# A helical minibinder against the YwpF-like protein

## The starting design

The starting design was an 82-residue helical minibinder that lay across the strands of its target, a YwpF-like protein from Bacillaceae. All structures and outcomes here were computed, so every change in binding is a prediction and not a measurement.

Target sequence: MKTFKLVALSLVNGEEVEQLDLQDGLIINREYGKENWLIEALLPKSEPEKYEGFRDNEEMLHVQATISKSTNDPASFEVVVRQVAVMEDKMSILFEGELFRKNSNYHEKLLERLVREGYTGDDLVDAFKNKVKEKPVLEKSK

Starting binder sequence: DDEEFDENITLEEIKNLDINFGRMMIIEMFIPEEEFKRKFGDSPEKIEEFQKYLKRILKKAFFYYKKNGVSPEDAFAYILNQ

The predicted pose of the binder on its target:
Amino acid sequence: MKTFKLVALSLVNGEEVEQLDLQDGLIINREYGKENWLIEALLPKSEPEKYEGFRDNEEMLHVQATISKSTNDPASFEVVVRQVAVMEDKMSILFEGELFRKNSNYHEKLLERLVREGYTGDDLVDAFKNKVKEKPVLEKSK
Amino acid sequence: DDEEFDENITLEEIKNLDINFGRMMIIEMFIPEEEFKRKFGDSPEKIEEFQKYLKRILKKAFFYYKKNGVSPEDAFAYILNQ
């Protein structure tokens, strides 16, 4: 289990990126199993019901985390909110999930789905390019 | 000066008394779903027993943390190994 400093955290919603007002945070690699990353974010207590809603619905979120140094490129994760804890004027949000690679299972699954739907040749290429352009890289689609 | 552990303090009270300990507590109380199913299956009774045990460890760790000025993580590890 390795723990890193979380320097910045953003929610990605389609083409919108919401940078959270991160007061402090930790990111933990458990090194085992699926969903082997934990992200803990200390935020101002402004919208706890938003994150409680994510938790209760087990909603899959796409987040970008800057790890260790502010100059590092963000890493992408697909996560679910597991806990929301209110502490004085702040809240701690615990996310659990996986590191997302840009050219990993998403692109392969998208291709498999398009082939299964009957796309071939140039139509397959066009459909693939359009889907990739219009959506962030997420595990939301089959 | 009182060495007595207050068993009646709640984790909610601890969380609001000390943010750094509270944050450690949230992480340590979390068990990944896959590990949870492997250890407990769908047994609510075993889940409750483990949660009670963990709550007691965390309360003792909080007392130790406050008295000894160590990190929340070190206090938790110390009590867990007692």
């Amino acid at each position: 289990m390795k723990t890193f400093k979380l320097v910045a955290l953003s929610l990605v919603n389609g083409e919108e990126v919401e940078q959270l007002d991160l007061q402090d945070g930790l990111i933990i690699n458990r090194e085992y199993g699926k969903e082997n990353w934990l992200i803990e974010a200390l935020l101002p207590k402004s919208e706890p019901e938003k994150y409680e809603g994510f938790r209760d619905n087990e909603e899959m979120l796409h987040v970008q985390a800057t790890i260790s140094k502010s100059t590092n490129d963000p890493a992408s994760f697909e996560v679910v909110v597991r806990q929301v804890a209110v502490m004085e004027d702040k809240m701690s949000i615990l996310f659990e999930g996986e590191l997302f690679r840009k050219n990993s299972n998403y692109h392969e699954k998208l291709l498999e789905r398009l082939v299964r739907e009957g796309y071939t040749g140039d139509d397959l290429v066009d459909a693939f390019k359009n889907k990739v352009k219009e959506k962030p890289v997420l595990e939301k689609s089959k | 000066d009182d060495e007595e552990f207050d068993e009646n303090i709640t984790l909610e009270e601890i969380k609001n008394l000390d943010i750094n300990f509270g944050r450690m507590m949230i992480i340590e109380m979390f068990i990944p779903e896959e590990e949870f199913k492997r250890k407990f299956g769908d047994s609510p009774e075993k889940i409750e027993e483990f949660q009670k045990y963990l709550k007691r460890i965390l309360k003792k760790a909080f007392f130790y943390y406050k008295k000894n000025g160590v990190s929340p993580e070190d206090a938790f590890a110390y009590i867990l190994n007692q």

Helix 2 made most of the contacts. Its Ile19, Ile26, Ile27 and Phe30 rested on a surface that included the target's Ile28, Leu38, Leu42, Met87 and Leu94, while Arg23 formed salt bridges with target Asp24 and Glu40. At one end, the binder's Lys15 in helix 1 met target Val86 and Met87. At the other, its Pro32 and Glu35 met target Arg30.

## Helix 2 and the target's strands

The first mutant had alanine in place of Ile26 and glutamine in place of Ile27, and it scored far below the starting design. No reliable pose emerged. The isoleucines had covered target Ala85, Met87, Leu94 and Ile28, so shrinking one and making the other polar probably removed central hydrophobic packing.

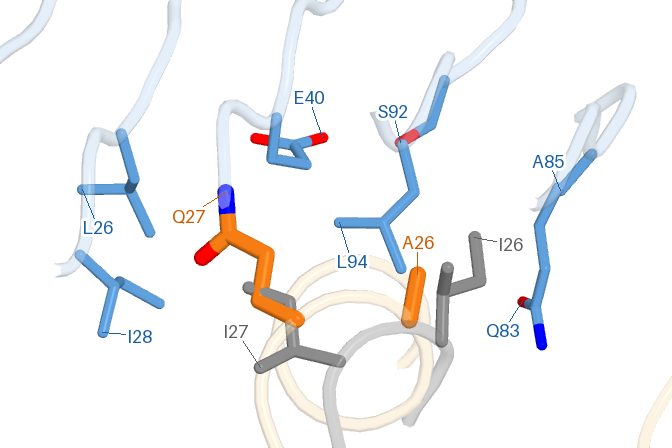
Ala26 and Gln27 laid onto the earlier pose near target Ile28, Glu40 and Leu94, with old side chains gray, new ones orange and target residues blue. Only one of the repeated predictions is pictured each time, with dashes for its possible hydrogen bonds; the text follows the consensus of the predictions, so the two can differ.

Arginine in place of Asn16, threonine in place of Arg23, phenylalanine in place of Ile26 and tyrosine in place of Pro32 made a mutant that was far inferior by the score. It could not be placed with confidence. Threonine lacks the charge and reach that paired Arg23 with target Asp24 and Glu40, though any of these substitutions could have contributed.

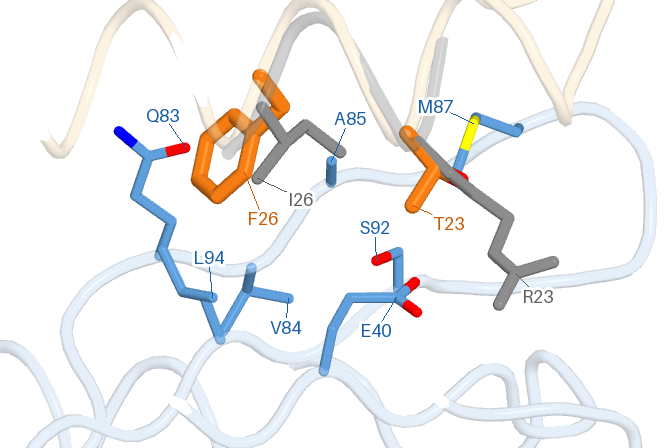
Thr23 and Phe26 laid onto the earlier pose near target Glu40, Ala85 and Met87.

With leucine in place of Asp2, tyrosine in place of Phe30, valine in place of Glu33 and valine in place of Ile57, the design scored above the start and became the running best. Only position 30 touched the target steadily. Tyrosine kept the ring's packing on target Leu38, Arg82, Leu94 and Glu96, reached Gln83, and added a hydrogen bond to Glu96. That bond is a plausible reason for the gain, although the substitution was not tested alone.

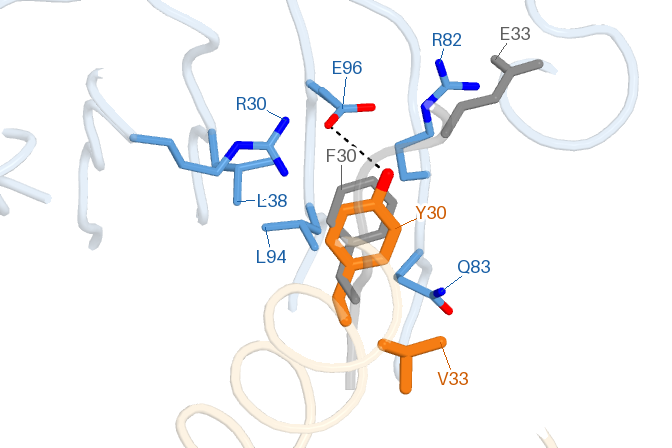
The Tyr30 and Val33 substitutions, with target Leu38, Arg82, Leu94 and Glu96.

Valine in place of Ile26 and aspartate in place of Glu35 proved superior by the score, and both were carried forward. Valine stayed against target Gln83 and traded Ala85 for Leu94. In the preceding design Glu35 had only grazed target Tyr32, whereas the shorter aspartate formed a salt bridge with target Arg30. Either change may have helped, even though the binder's Arg38 now lay near that same positive charge.

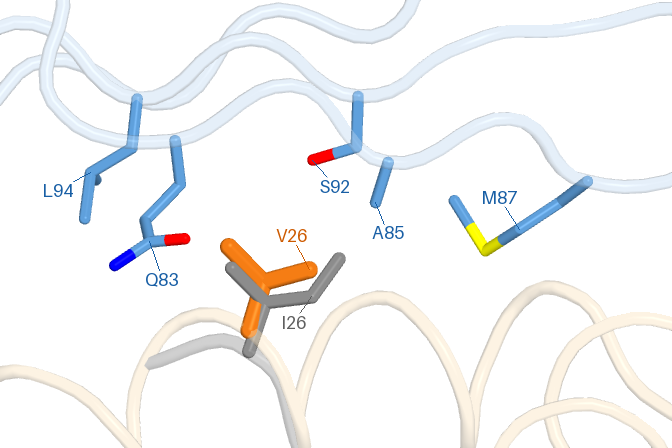
Val26 beside target Gln83, Ala85 and Leu94.

A mutant with proline in place of Asn20 and glutamate in place of Met29 scored far below the running best. It had no dependable pose. Neither original residue had steadily touched the target, so the contacts did not explain the loss.

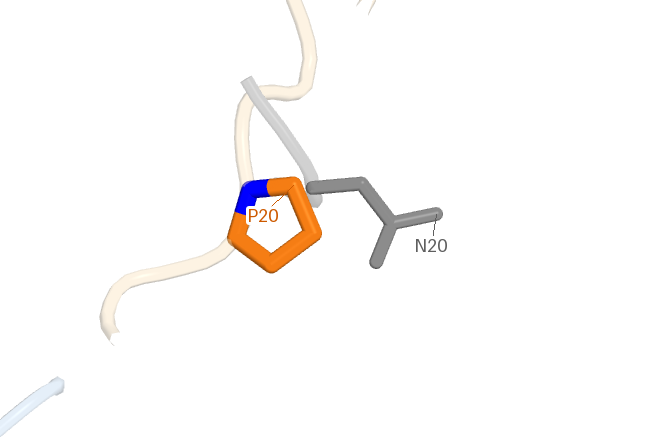
Pro20 laid onto the earlier pose, with no target residue close enough to draw.

## Helix 1 and the middle of the site

Valine in place of Lys15, glutamine in place of Val26 and arginine in place of Ile27 left the design far inferior by the score. Val15 still lay against target Met87, and Gln26 gained hydrogen bonds to target Ser92 and the Ala85 backbone. However, Gln26 lost target Leu94, Arg27 only brushed the Ile28 and Glu40 that isoleucine had covered, and the binder's Asn16 lost its hydrogen bond to the target's Glu88 backbone. The new polar bonds apparently could not make up for these losses.

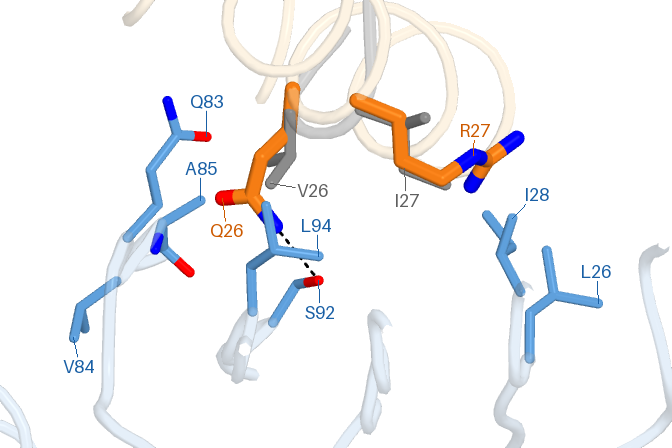
Gln26 and Arg27 near target Ile28, Ala85, Ser92 and Leu94.

Next came tryptophan in place of Lys15, histidine in place of Leu17, glutamine in place of Arg23 and methionine in place of Val26, which together scored far below the running best. The binder shifted on the target. Trp15 and Met26 spread over more surface, both reaching target Ser92, but neutral Gln23 offered only a hydrogen bond to target Asp24 where arginine had bridged Asp24 and Glu40. Broader contact seemed a poor exchange for that charge pairing.

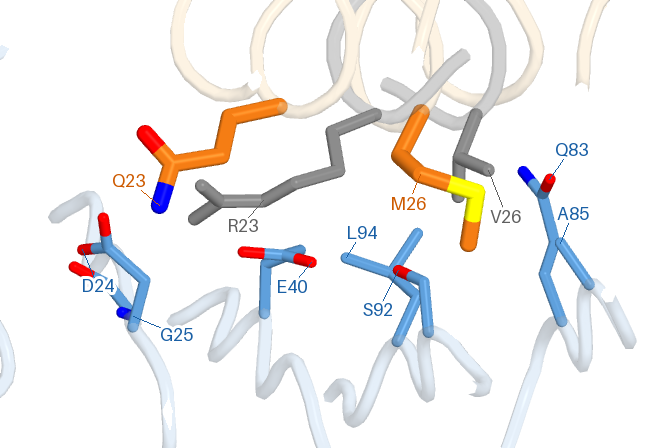
Gln23 and Met26 near target Asp24, Glu40, Gln83 and Ser92.

## The periphery and the far end of helix 2

The mutant with leucine in place of Glu3, leucine in place of Pro32 and tyrosine in place of Phe63 scored above the running best and replaced it. None of these positions held a steady target contact before or after. Elsewhere, the binder's Ile31 gained target Met1, while Val26 lost target Leu94 and Ile27 lost target Ile28. Removing a proline may have steadied helix 2, but the contacts gave no clear explanation.

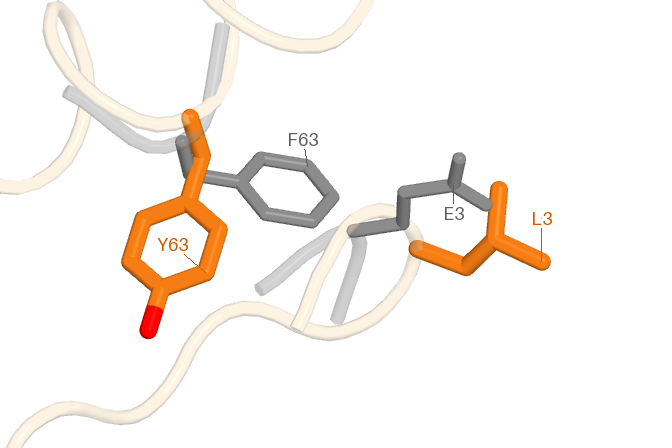
The Leu3 and Tyr63 substitutions, with no target residue close enough to draw.

Tyrosine in place of Phe5, tyrosine in place of Phe40 and phenylalanine in place of Leu58 scored about level with the running best and were not kept. All lay outside the interface. Added packing elsewhere, including the binder's Met24 against target Leu26, brought no evident benefit.

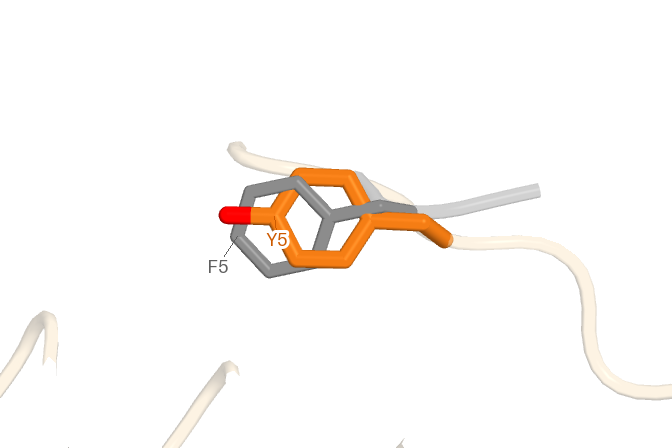
The Tyr5 substitution, with no target residue in range.

Glycine in place of Leu17, phenylalanine in place of Tyr30, alanine in place of Ile31 and tryptophan in place of Arg38 gave a mutant far inferior by the score. Phe30 kept the ring's packing but lost the hydroxyl's hydrogen bonds to target Arg82 and Glu96. Ala31 gave up target Met1 and scarcely reached Leu38. These losses probably outweighed any relief from removing the positive charge of Arg38 near target Arg30, and glycine may also have loosened helix 1.

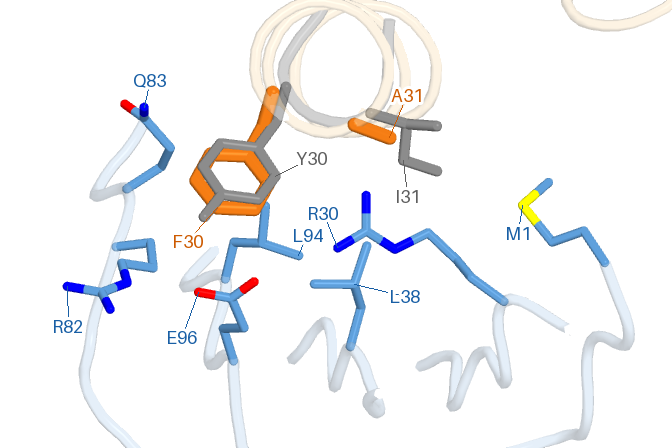
Phe30 and Ala31 near target Met1, Leu38, Arg82 and Glu96.

## Positions 19 and 23 and the surrounding scaffold

With arginine in place of Asn16 and lysine in place of Ile19, the design fell far below the running best in score. Its placement was unreliable. Asn16 had bonded to the target's Glu88 backbone, and Ile19 had nestled against target Leu42, Met87 and Lys90. A positive charge likely suited that largely nonpolar spot poorly, especially beside another lysine.

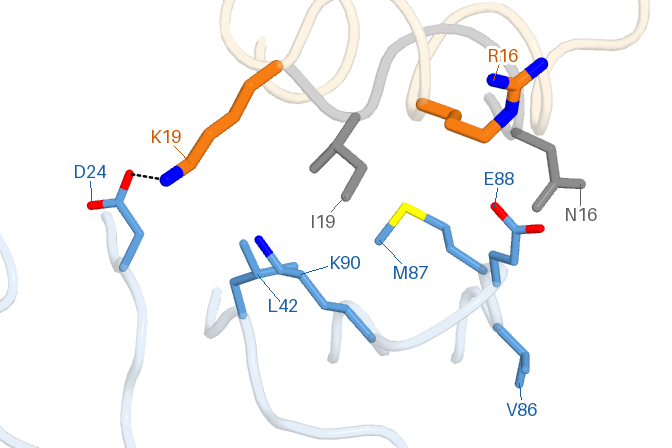
Lys19 and Arg16 near target Leu42, Met87, Glu88 and Lys90.

Aspartate in place of Asn16, threonine in place of Arg23 and valine in place of Ile27 were together far inferior by the score. No trustworthy pose was found. The mutant again lacked the arginine that paired with target Asp24 and Glu40, and Asp16 may also have been repelled by target Glu88.

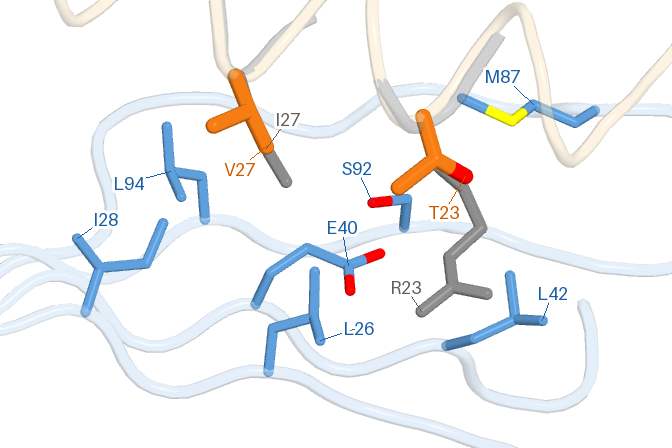
Thr23 and Val27 laid onto the earlier pose near target Ile28, Glu40 and Leu42.

A mutant carrying proline in place of Asn20 and lysine in place of Gln51 scored much the same as the running best, which was retained. Neither position engaged the target, though the binder's Ile31 slipped off target Met1. Proline was therefore tolerated here, perhaps because position 20 lay near the start of helix 2, where proline disrupts least.

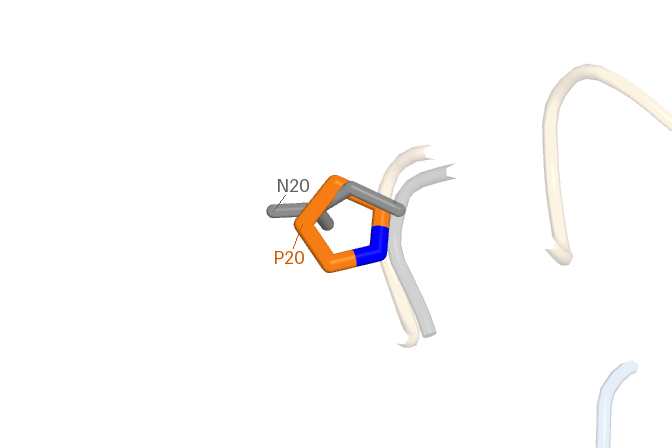
The Pro20 substitution, with no target residue near enough to show.

Aspartate in place of Arg23, phenylalanine in place of Ile27, phenylalanine in place of Tyr30 and glutamate in place of Arg38 scored far below the running best. The mutant found no convincing pose. Asp23 would have faced the like charges of target Asp24 and Glu40, and Phe30 lacked the hydrogen-bonding hydroxyl. Any attraction between Glu38 and target Arg30 was evidently insufficient.

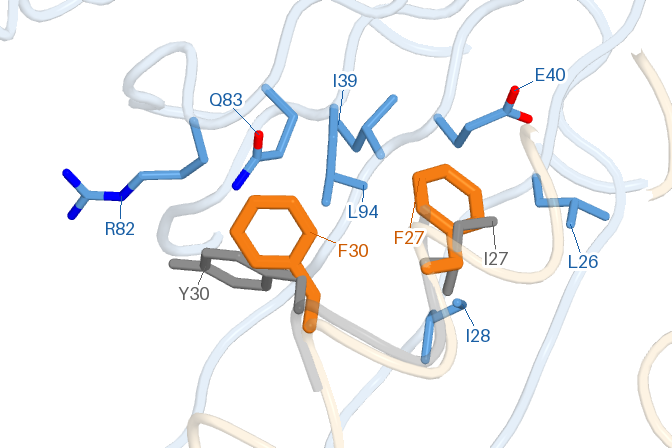
Phe30 and Phe27 laid onto the earlier pose near target Ile28, Glu40, Arg82 and Leu94.

Methionine in place of Ile9, lysine in place of Ile19, lysine in place of Arg38 and phenylalanine in place of Leu58 made the design far inferior by the score. Its pose was uncertain. Positions 9 and 58 had been clear of the target, and position 38 kept its charge, so suspicion fell again on lysine displacing the isoleucine from target Leu42 and Met87.

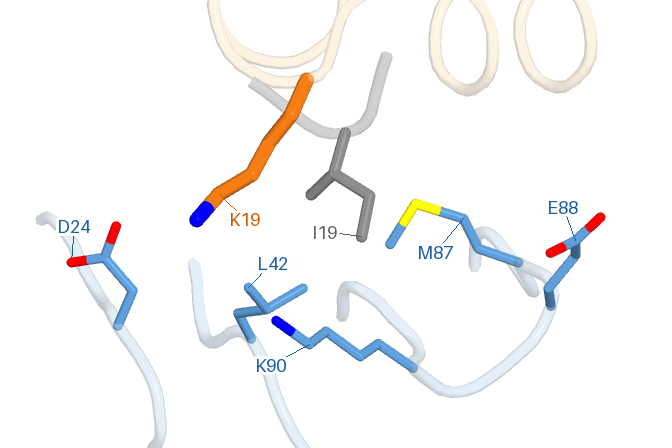
Lys19 near target Leu42, Met87 and Lys90.

Phenylalanine in place of Leu58 and tyrosine in place of Phe62 left the score essentially unchanged and were not adopted. Both sat in helix 3 without steady target contact. The binder's Val26 picked up target Ala85, while Ile31 lost target Met1.

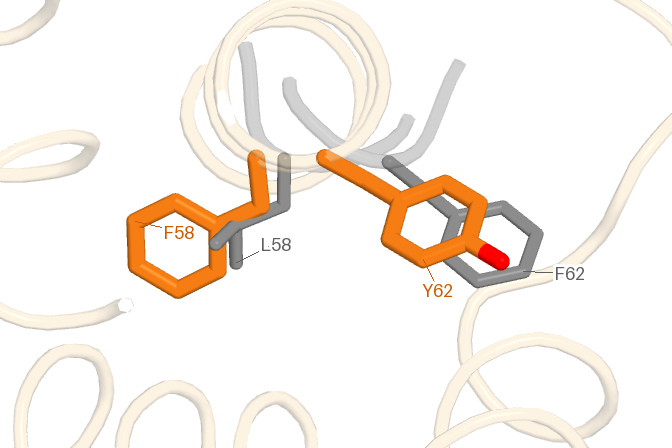
The Phe58 and Tyr62 substitutions, with no target residue in range.

With phenylalanine in place of Ile19 and valine in place of Gly22, the mutant scored far below the running best. The ring kept target Leu42 and Met87 but lost Lys90, and Val22 made no steady contact where glycine had skimmed Met87. The binder's Asn16 also lost its bond to target Glu88, and Arg23 left target Met87. Extra bulk may have disturbed the fit at this end.

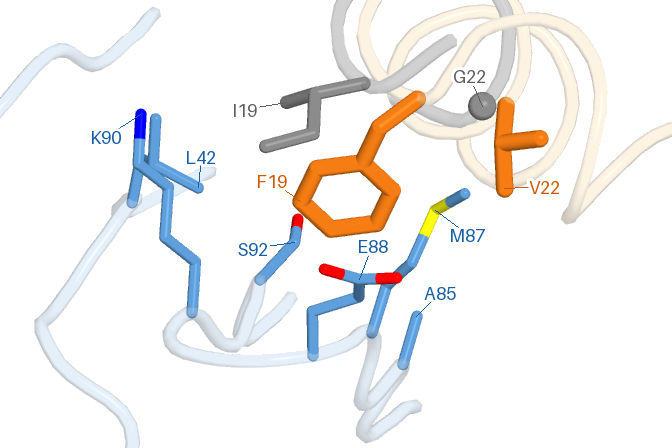
Phe19 and Val22 near target Leu42, Met87, Glu88 and Lys90.

Glutamate in place of Met29 and lysine in place of Ala77 scored on a par with the running best and were not carried forward. Neither touched the target steadily, though the binder's Ile31 again lost target Met1. Glu29 and Pro20 had thus each been tolerated separately, so their earlier poor showing may have reflected their combination or the earlier background.

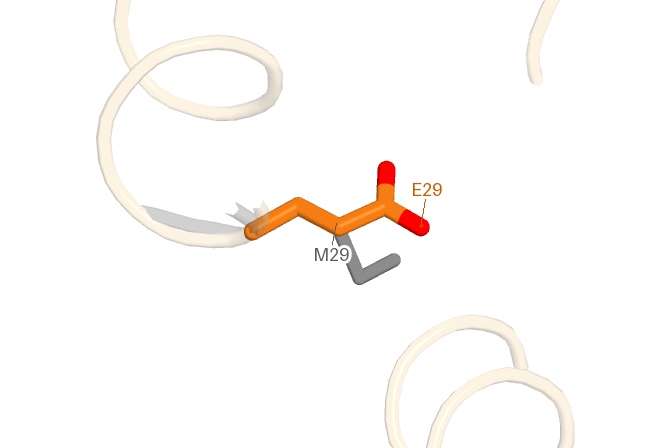
The Glu29 substitution, with no target residue close enough to draw.

## The final design and what the target favors

The best design overall combined Leu2, Leu3, Val26, Tyr30, Leu32, Val33, Asp35, Val57 and Tyr63. It scored far above the start, and its interface was predicted with confidence.

Final binder sequence: DLLEFDENITLEEIKNLDINFGRMMVIEMYILVEDFKRKFGDSPEKIEEFQKYLKRVLKKAFYYYKKNGVSPEDAFAYILNQ

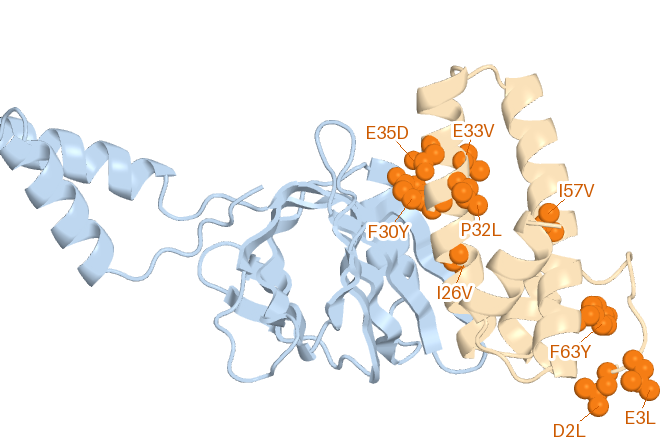
The final complex, with the target pale blue, the binder pale orange and side chains that differ from the start as orange spheres.

The predictions favored an interface carried by helix 2, although substitutions were always tested in groups. They favored arginine at binder position 23, paired with target Asp24 and Glu40, and medium-sized branched hydrophobic residues around it: isoleucine at 19 against target Leu42 and Met87, valine or isoleucine at 26, and isoleucine at 27 and 31. Tyrosine at 30 combined ring packing with hydrogen bonds to target Arg82 and Glu96. At the edges, Asn16 bonded to the target's Glu88 backbone, and Asp35 engaged target Arg30 and Tyr32.

The combinations to avoid, by these predictions, were those that removed Arg23, put polar or charged residues at binder positions 19, 26 or 27, added bulk there, or cut the central isoleucines down to alanine.